User: The target is a C-type lectin from Eriocheir sinensis: MKWTAVFAVAAALVCLAPAETRADCPPGWDNVNDETEAVLCFHFRRAKATWDATLSYCNALGGILAKLTDTLHQKILRHIGEESEAFWIGGTDLSVEGRWVWVNDGSEIPKGPPHWFLCDNEPQGGSKKNCLCLFPPDFYFHACTCDHLYYGICQL
The starting design is a 66-residue minibinder: QVPPEVRRQRARDHAAAVLEVHPGTSPEEFLAKARRFARNYPFLLFTEEDIREMLRIYEELRRERQ

The predicted pose of the binder on its target:
């Protein structure tokens, strides 16, 4: 008898194998990443408001109007799904017409593909359209009139 | 240069947002956060007058909930 209690301890050690620790998003926030990636939290506000009101709302939540660079735009599209309403995000040219920046850090938003809708040469509309939205059905970047009532996307 | 009606609406929207998200925010905390918001987004051209209007509206909205 070579200590069957030792085998039971070994089986218990397999049950105690470390599980991956992950932080979930706070209540009301959605993780847009896969479970194998770091948590990345976004809030989809499905209540219509102006761009300014949406900025205030995201700020009150402790976040920002979403900054959709690189692959984040495509991740967000998968979470929007099919929607008929546009979404406000954190871009504007209010400070300098024609110069689009992310409001959270002032970084410039590159024009052209893959983010901007090209079929009507976005951004367009000049000084009348100074706020960035994701416009249905494909949710590319569009210059939108800032006082329109759209949904919004906040980011932590 | 911001039109007065836009200034009033922004003040109302900001006060409403704080009340919706953090209804327990004290007047002192509200002012500190509003001033930080104005510093973080200077292109909105919030003045001290705008910040006082935000607080006034916030306190009115809080009373209406009681």
Where does it sit?

Model: It lies along the target helix running from Trp51 to Leu61, with Arg45 on a nearby strand and Val103 in a neighboring loop. Nothing here is measured in a lab: every structure and outcome is a computed prediction.

User: Binder Arg10 packs against target Asp52 and forms a salt bridge with it. Is Arg10→Gln likely to reinforce the interaction?

Model: No, it is likely badly undermined. No reliable pose emerges, perhaps because neutral glutamine cannot supply the charge pairing.

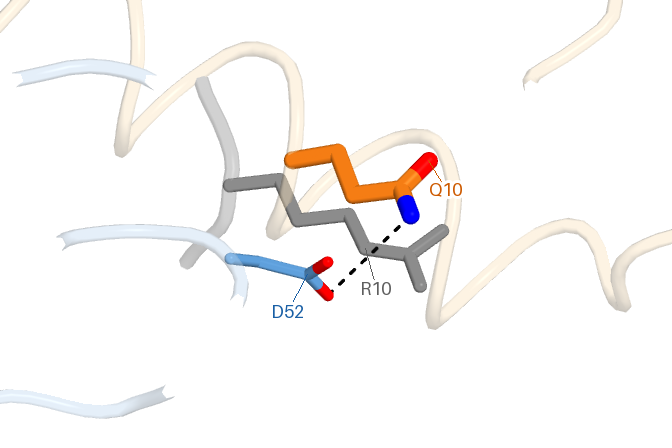
Arg10→Gln near target Asp52, with the old side chain gray, the new one orange and target residues blue. Here and below, any dashes link polar atoms that lie close in one sampled model; the text goes by what most predictions agree on, which may be fewer bonds.

User: Binder His14 rests on target Ser56 and hydrogen-bonds to it. Does His14→Phe weaken or strengthen binding?

Model: It sharply weakens predicted binding. Phenylalanine keeps the packing but loses the hydrogen bond. Binder Arg36, Asn40 and Tyr41 gain contacts with target Asn59, while binder Phe43 leaves target Trp51 and Val103, a rearrangement that may be costly.

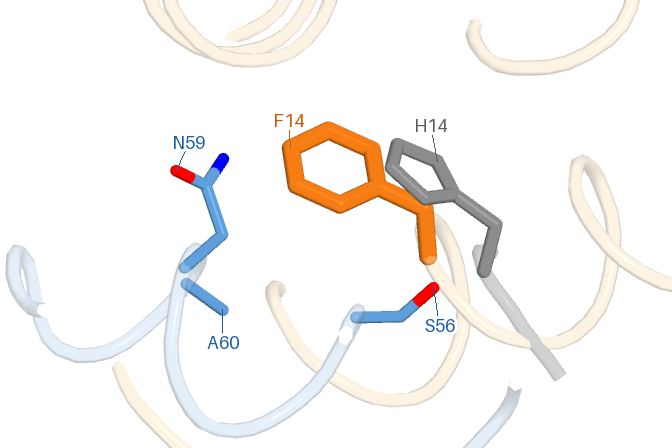
His14→Phe with target Ser56, Asn59 and Ala60.

User: Binder Asp13 sits against target Ala53. With Asp13→Lys, should we expect improvement?

Model: No, expect a steep decline, with no dependable pose. A long, positive side chain may fit poorly beside binder Arg10.

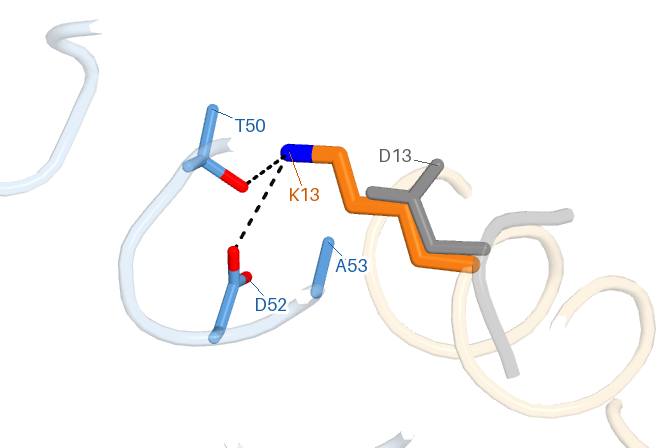
Asp13→Lys with target Thr50, Asp52 and Ala53.

User: Binder Tyr41, in a loop, covers target Leu55 and Val103. Is Tyr41→Ala a gain-of-binding mutant?

Model: No, it is predicted to lose binding. Alanine only grazes those residues, probably leaving a hydrophobic patch uncovered. Binder His14 also loses target Ser56, and binder Phe43 trades target Trp51 for Gly106.

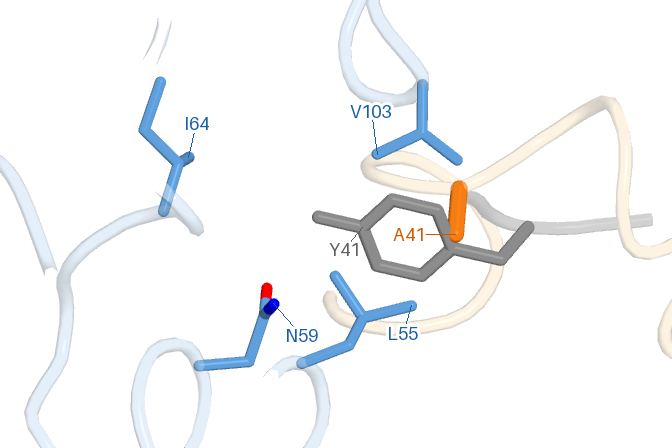
Tyr41→Ala with target Leu55, Asn59, Ile64 and Val103.

User: Binder Leu44 just brushes target Asp52 and Leu55. Is the binder worse after Leu44→Val than the running best?

Model: Yes, it is predicted to bind far worse, and cannot be placed confidently. Such light contacts don't explain this; leucine may support the binder's own loop.

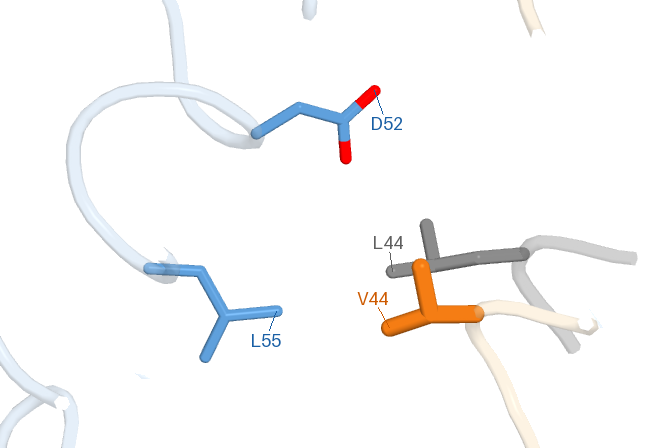
Leu44→Val with target Asp52 and Leu55.

User: Binder Asn40, on the second helix, has no stable target contact. Is Asn40→Gln likely to reinforce the interaction?

Model: Yes, it is likely reinforced, and this mutant becomes the running best. Glutamine lightly touches target Asn59 and Ile64, so its extra reach may help, though the contacts are faint.

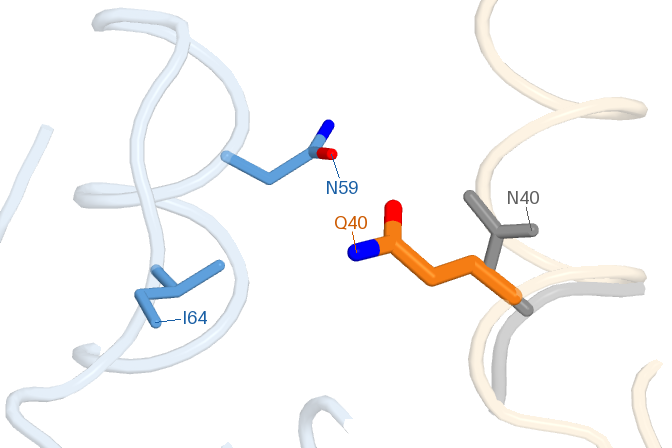
Asn40→Gln with target Asn59 and Ile64.

User: Binder Pro4, early in the first helix, makes no lasting target contact. Does Pro4→Arg weaken or strengthen binding?

Model: It weakens binding in the prediction. Arginine makes no lasting contact either, so the interface offers no explanation.

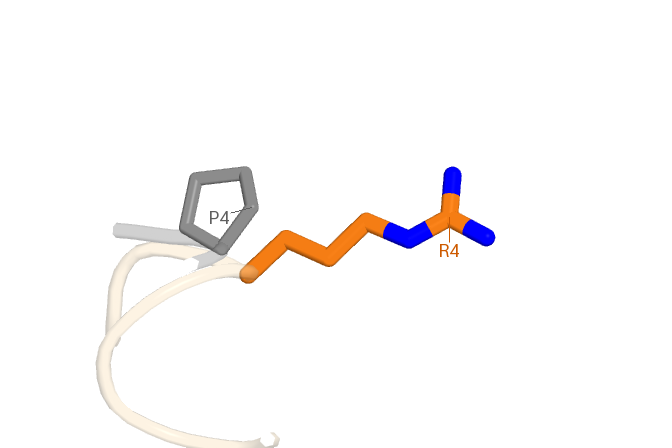
Pro4→Arg, with no target residue close enough to draw.

User: Binder Tyr41 lies on target Leu55 and Val103. Should we expect Tyr41→Met to improve the binder?

Model: No, expect a large decline. Methionine keeps both contacts and adds target Ile64, but binder Phe37 loses target Ser56. Taken with alanine, this suggests that tyrosine's rigid ring or hydroxyl matters beyond simple hydrophobic contact.

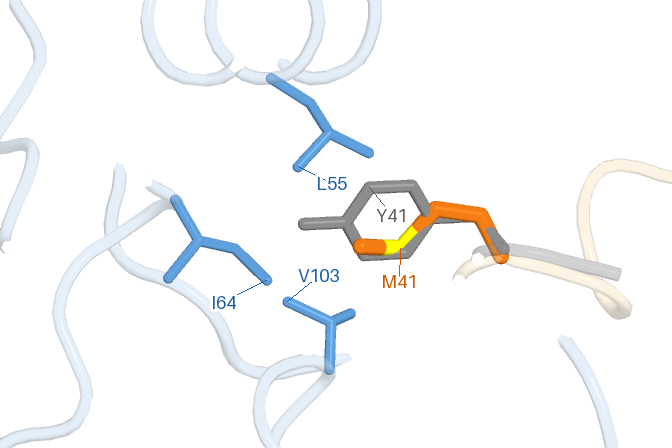
Tyr41→Met with target Leu55, Ile64 and Val103.

User: Binder Glu20 forms a salt bridge with target Arg45 and leans on Tyr57. Is Glu20→Tyr a gain-of-binding replacement?

Model: No, a heavy loss is predicted. The ring still meets target Tyr57, but the salt bridge disappears, which is the likely cost.

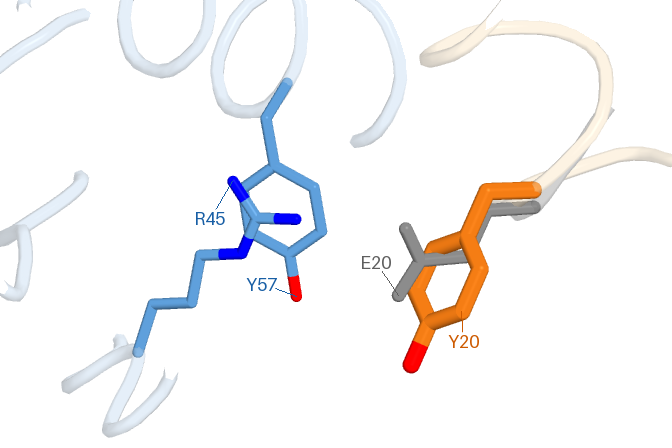
Glu20→Tyr with target Arg45 and Tyr57.

User: Binder Phe37 spans target Leu55, Ser56 and Asn59. Does Phe37→Leu leave the binder worse than the running best?

Model: Yes, modelled binding is much worse. Of those three, leucine reaches only Asn59, while binder Glu20 stops packing on target Tyr57 and binder Tyr41 loses target Val103. The broad ring probably helps seat the whole interface.

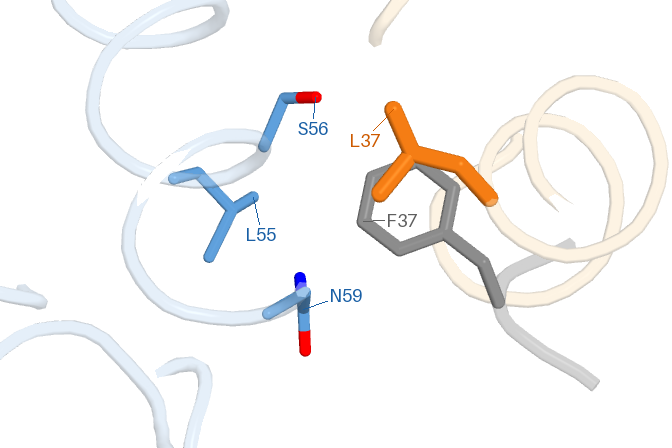
Phe37→Leu with target Leu55, Ser56 and Asn59.

User: Binder Val21 nestles among target Tyr57, Ala60 and Leu61. Is Val21→His likely to reinforce the interaction?

Model: No, it is likely severely undermined. Histidine retains only Leu61, and the binder shifts, rearranging contacts along its first helix. A bulkier, polar ring seems ill suited to this hydrophobic spot.

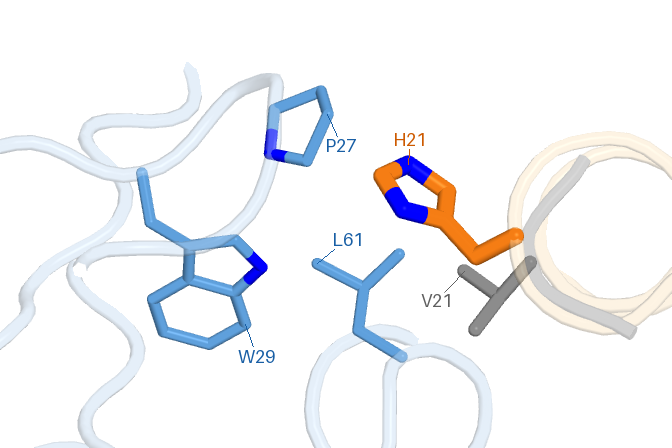
Val21→His with target Pro27, Trp29 and Leu61, the old binder laid onto the new pose.

User: Binder Asp13 contacts target Ala53. Does Asp13→Asn weaken or strengthen binding?

Model: Neither; predicted binding is steady, and the replacement isn't kept. Similarly sized asparagine still meets target Ala53. The negative charge thus seems dispensable, and lysine's trouble was probably its length or positive charge.

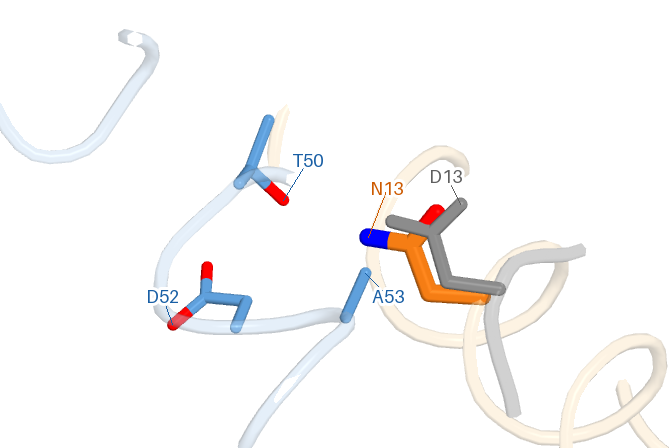
Asp13→Asn with target Thr50, Asp52 and Ala53.

User: Binder Arg10 pairs with target Asp52. If we introduce Arg10→Tyr, should we expect improvement?

Model: No, expect a sharp decline. As with glutamine, no credible pose emerges. Both replacements remove the positive charge, pointing to the salt bridge as an anchor.

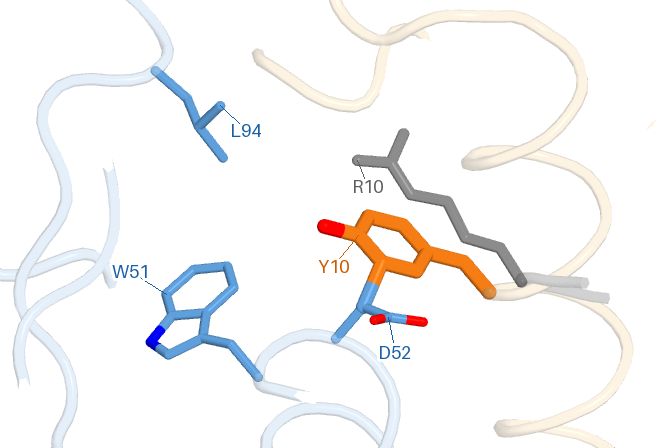
Arg10→Tyr with target Trp51, Asp52 and Leu94.

User: With Gln40 in place, binder His14 still packs against and hydrogen-bonds to target Ser56. Is His14→Phe a gain-of-binding replacement here?

Model: Yes, it gains predicted binding and joins Gln40 in the running best. The ring only skims target Ser56 and Asn59, which hardly explains the gain. This mutant differs from the earlier Phe14 one only at position 40, and binder Phe43 now keeps target Trp51 and Val103. Gln40 may let the ring fit without disturbing that loop.

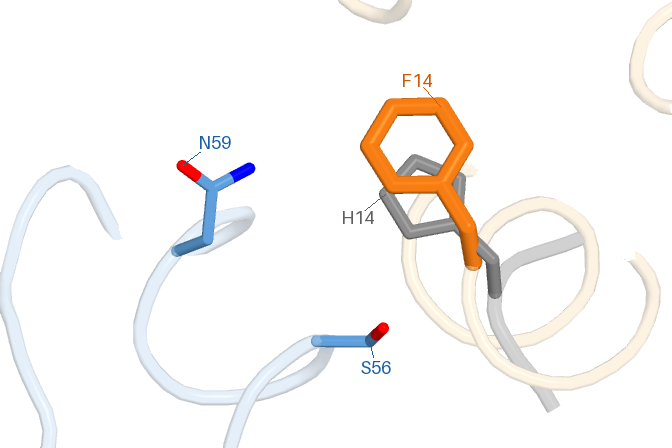
His14→Phe with target Ser56 and Asn59.

User: Binder Phe43 packs against target Trp51 and Val103. Is the binder worse after Phe43→Thr than the running best?

Model: Yes, it is expected to bind far worse. Threonine loses target Trp51 and merely grazes Ser95 and Val103, while binder Phe37 slips off target Ser56. A small polar side chain probably cannot fill the ring's hydrophobic space.

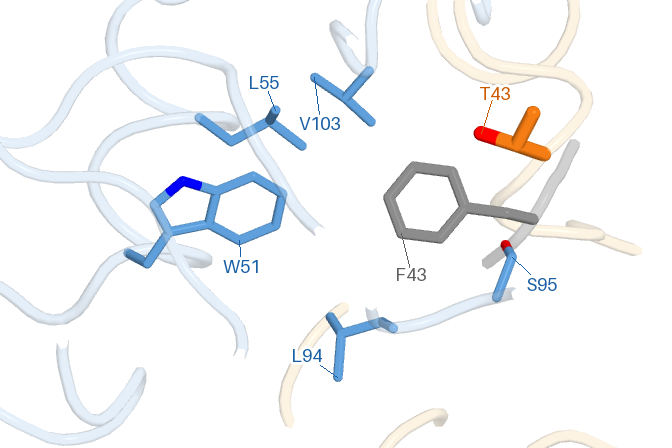
Phe43→Thr with target Trp51, Leu55, Leu94, Ser95 and Val103.

User: Binder Gln9 has no consistent target contact. Is Gln9→Arg likely to reinforce the interaction?

Model: No, it is likely left as is, and the replacement isn't kept. Arginine forms a salt bridge with target Asp52, but binder Arg10 already pairs there, so another may add little.

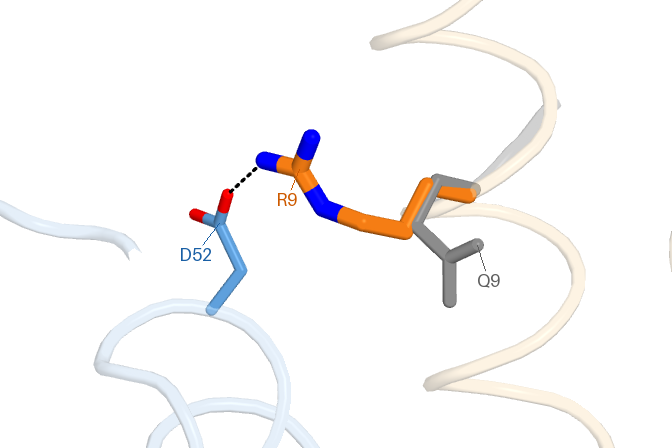
Gln9→Arg with target Asp52.

User: Which design is best overall?

Model: The His14→Phe/Asn40→Gln mutant, with a confident modelled interface and far better predicted binding than the start: QVPPEVRRQRARDFAAAVLEVHPGTSPEEFLAKARRFARQYPFLLFTEEDIREMLRIYEELRRERQ

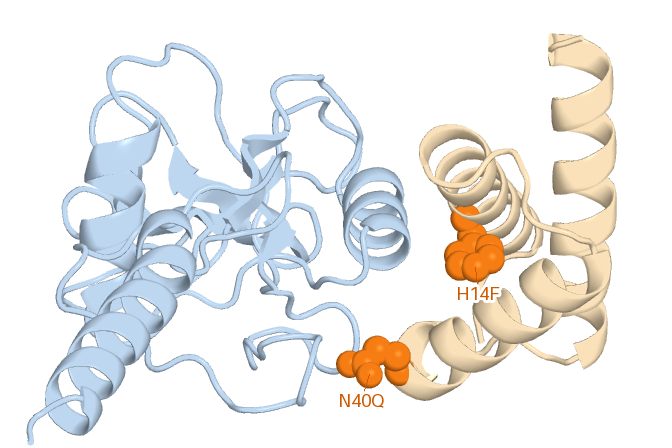
The final complex, target pale blue and binder pale orange, with the changed side chains at positions 14 and 40 as orange spheres.

User: What does this target want from a binder?

Model: The predictions favor two salt bridges: binder Arg10 to target Asp52, and binder Glu20 to target Arg45. They favor aromatic rings at binder positions 37, 41 and 43, covering target Trp51, Leu55, Ser56 and Val103, and compact, hydrophobic Val21 against target Tyr57, Ala60 and Leu61. Binder position 13 accepts short aspartate or asparagine.

Glutamine is preferred at binder position 40, where in the final model it hydrogen-bonds to the backbone of target Asn104. Phe14 is favored with Gln40, but not with Asn40.

The predictions argue against neutralizing either salt bridge, swapping those three rings for nonaromatic side chains, or putting lysine at 13 or histidine at 21. They also favor keeping binder Pro4 and Leu44, despite their having little or no target contact.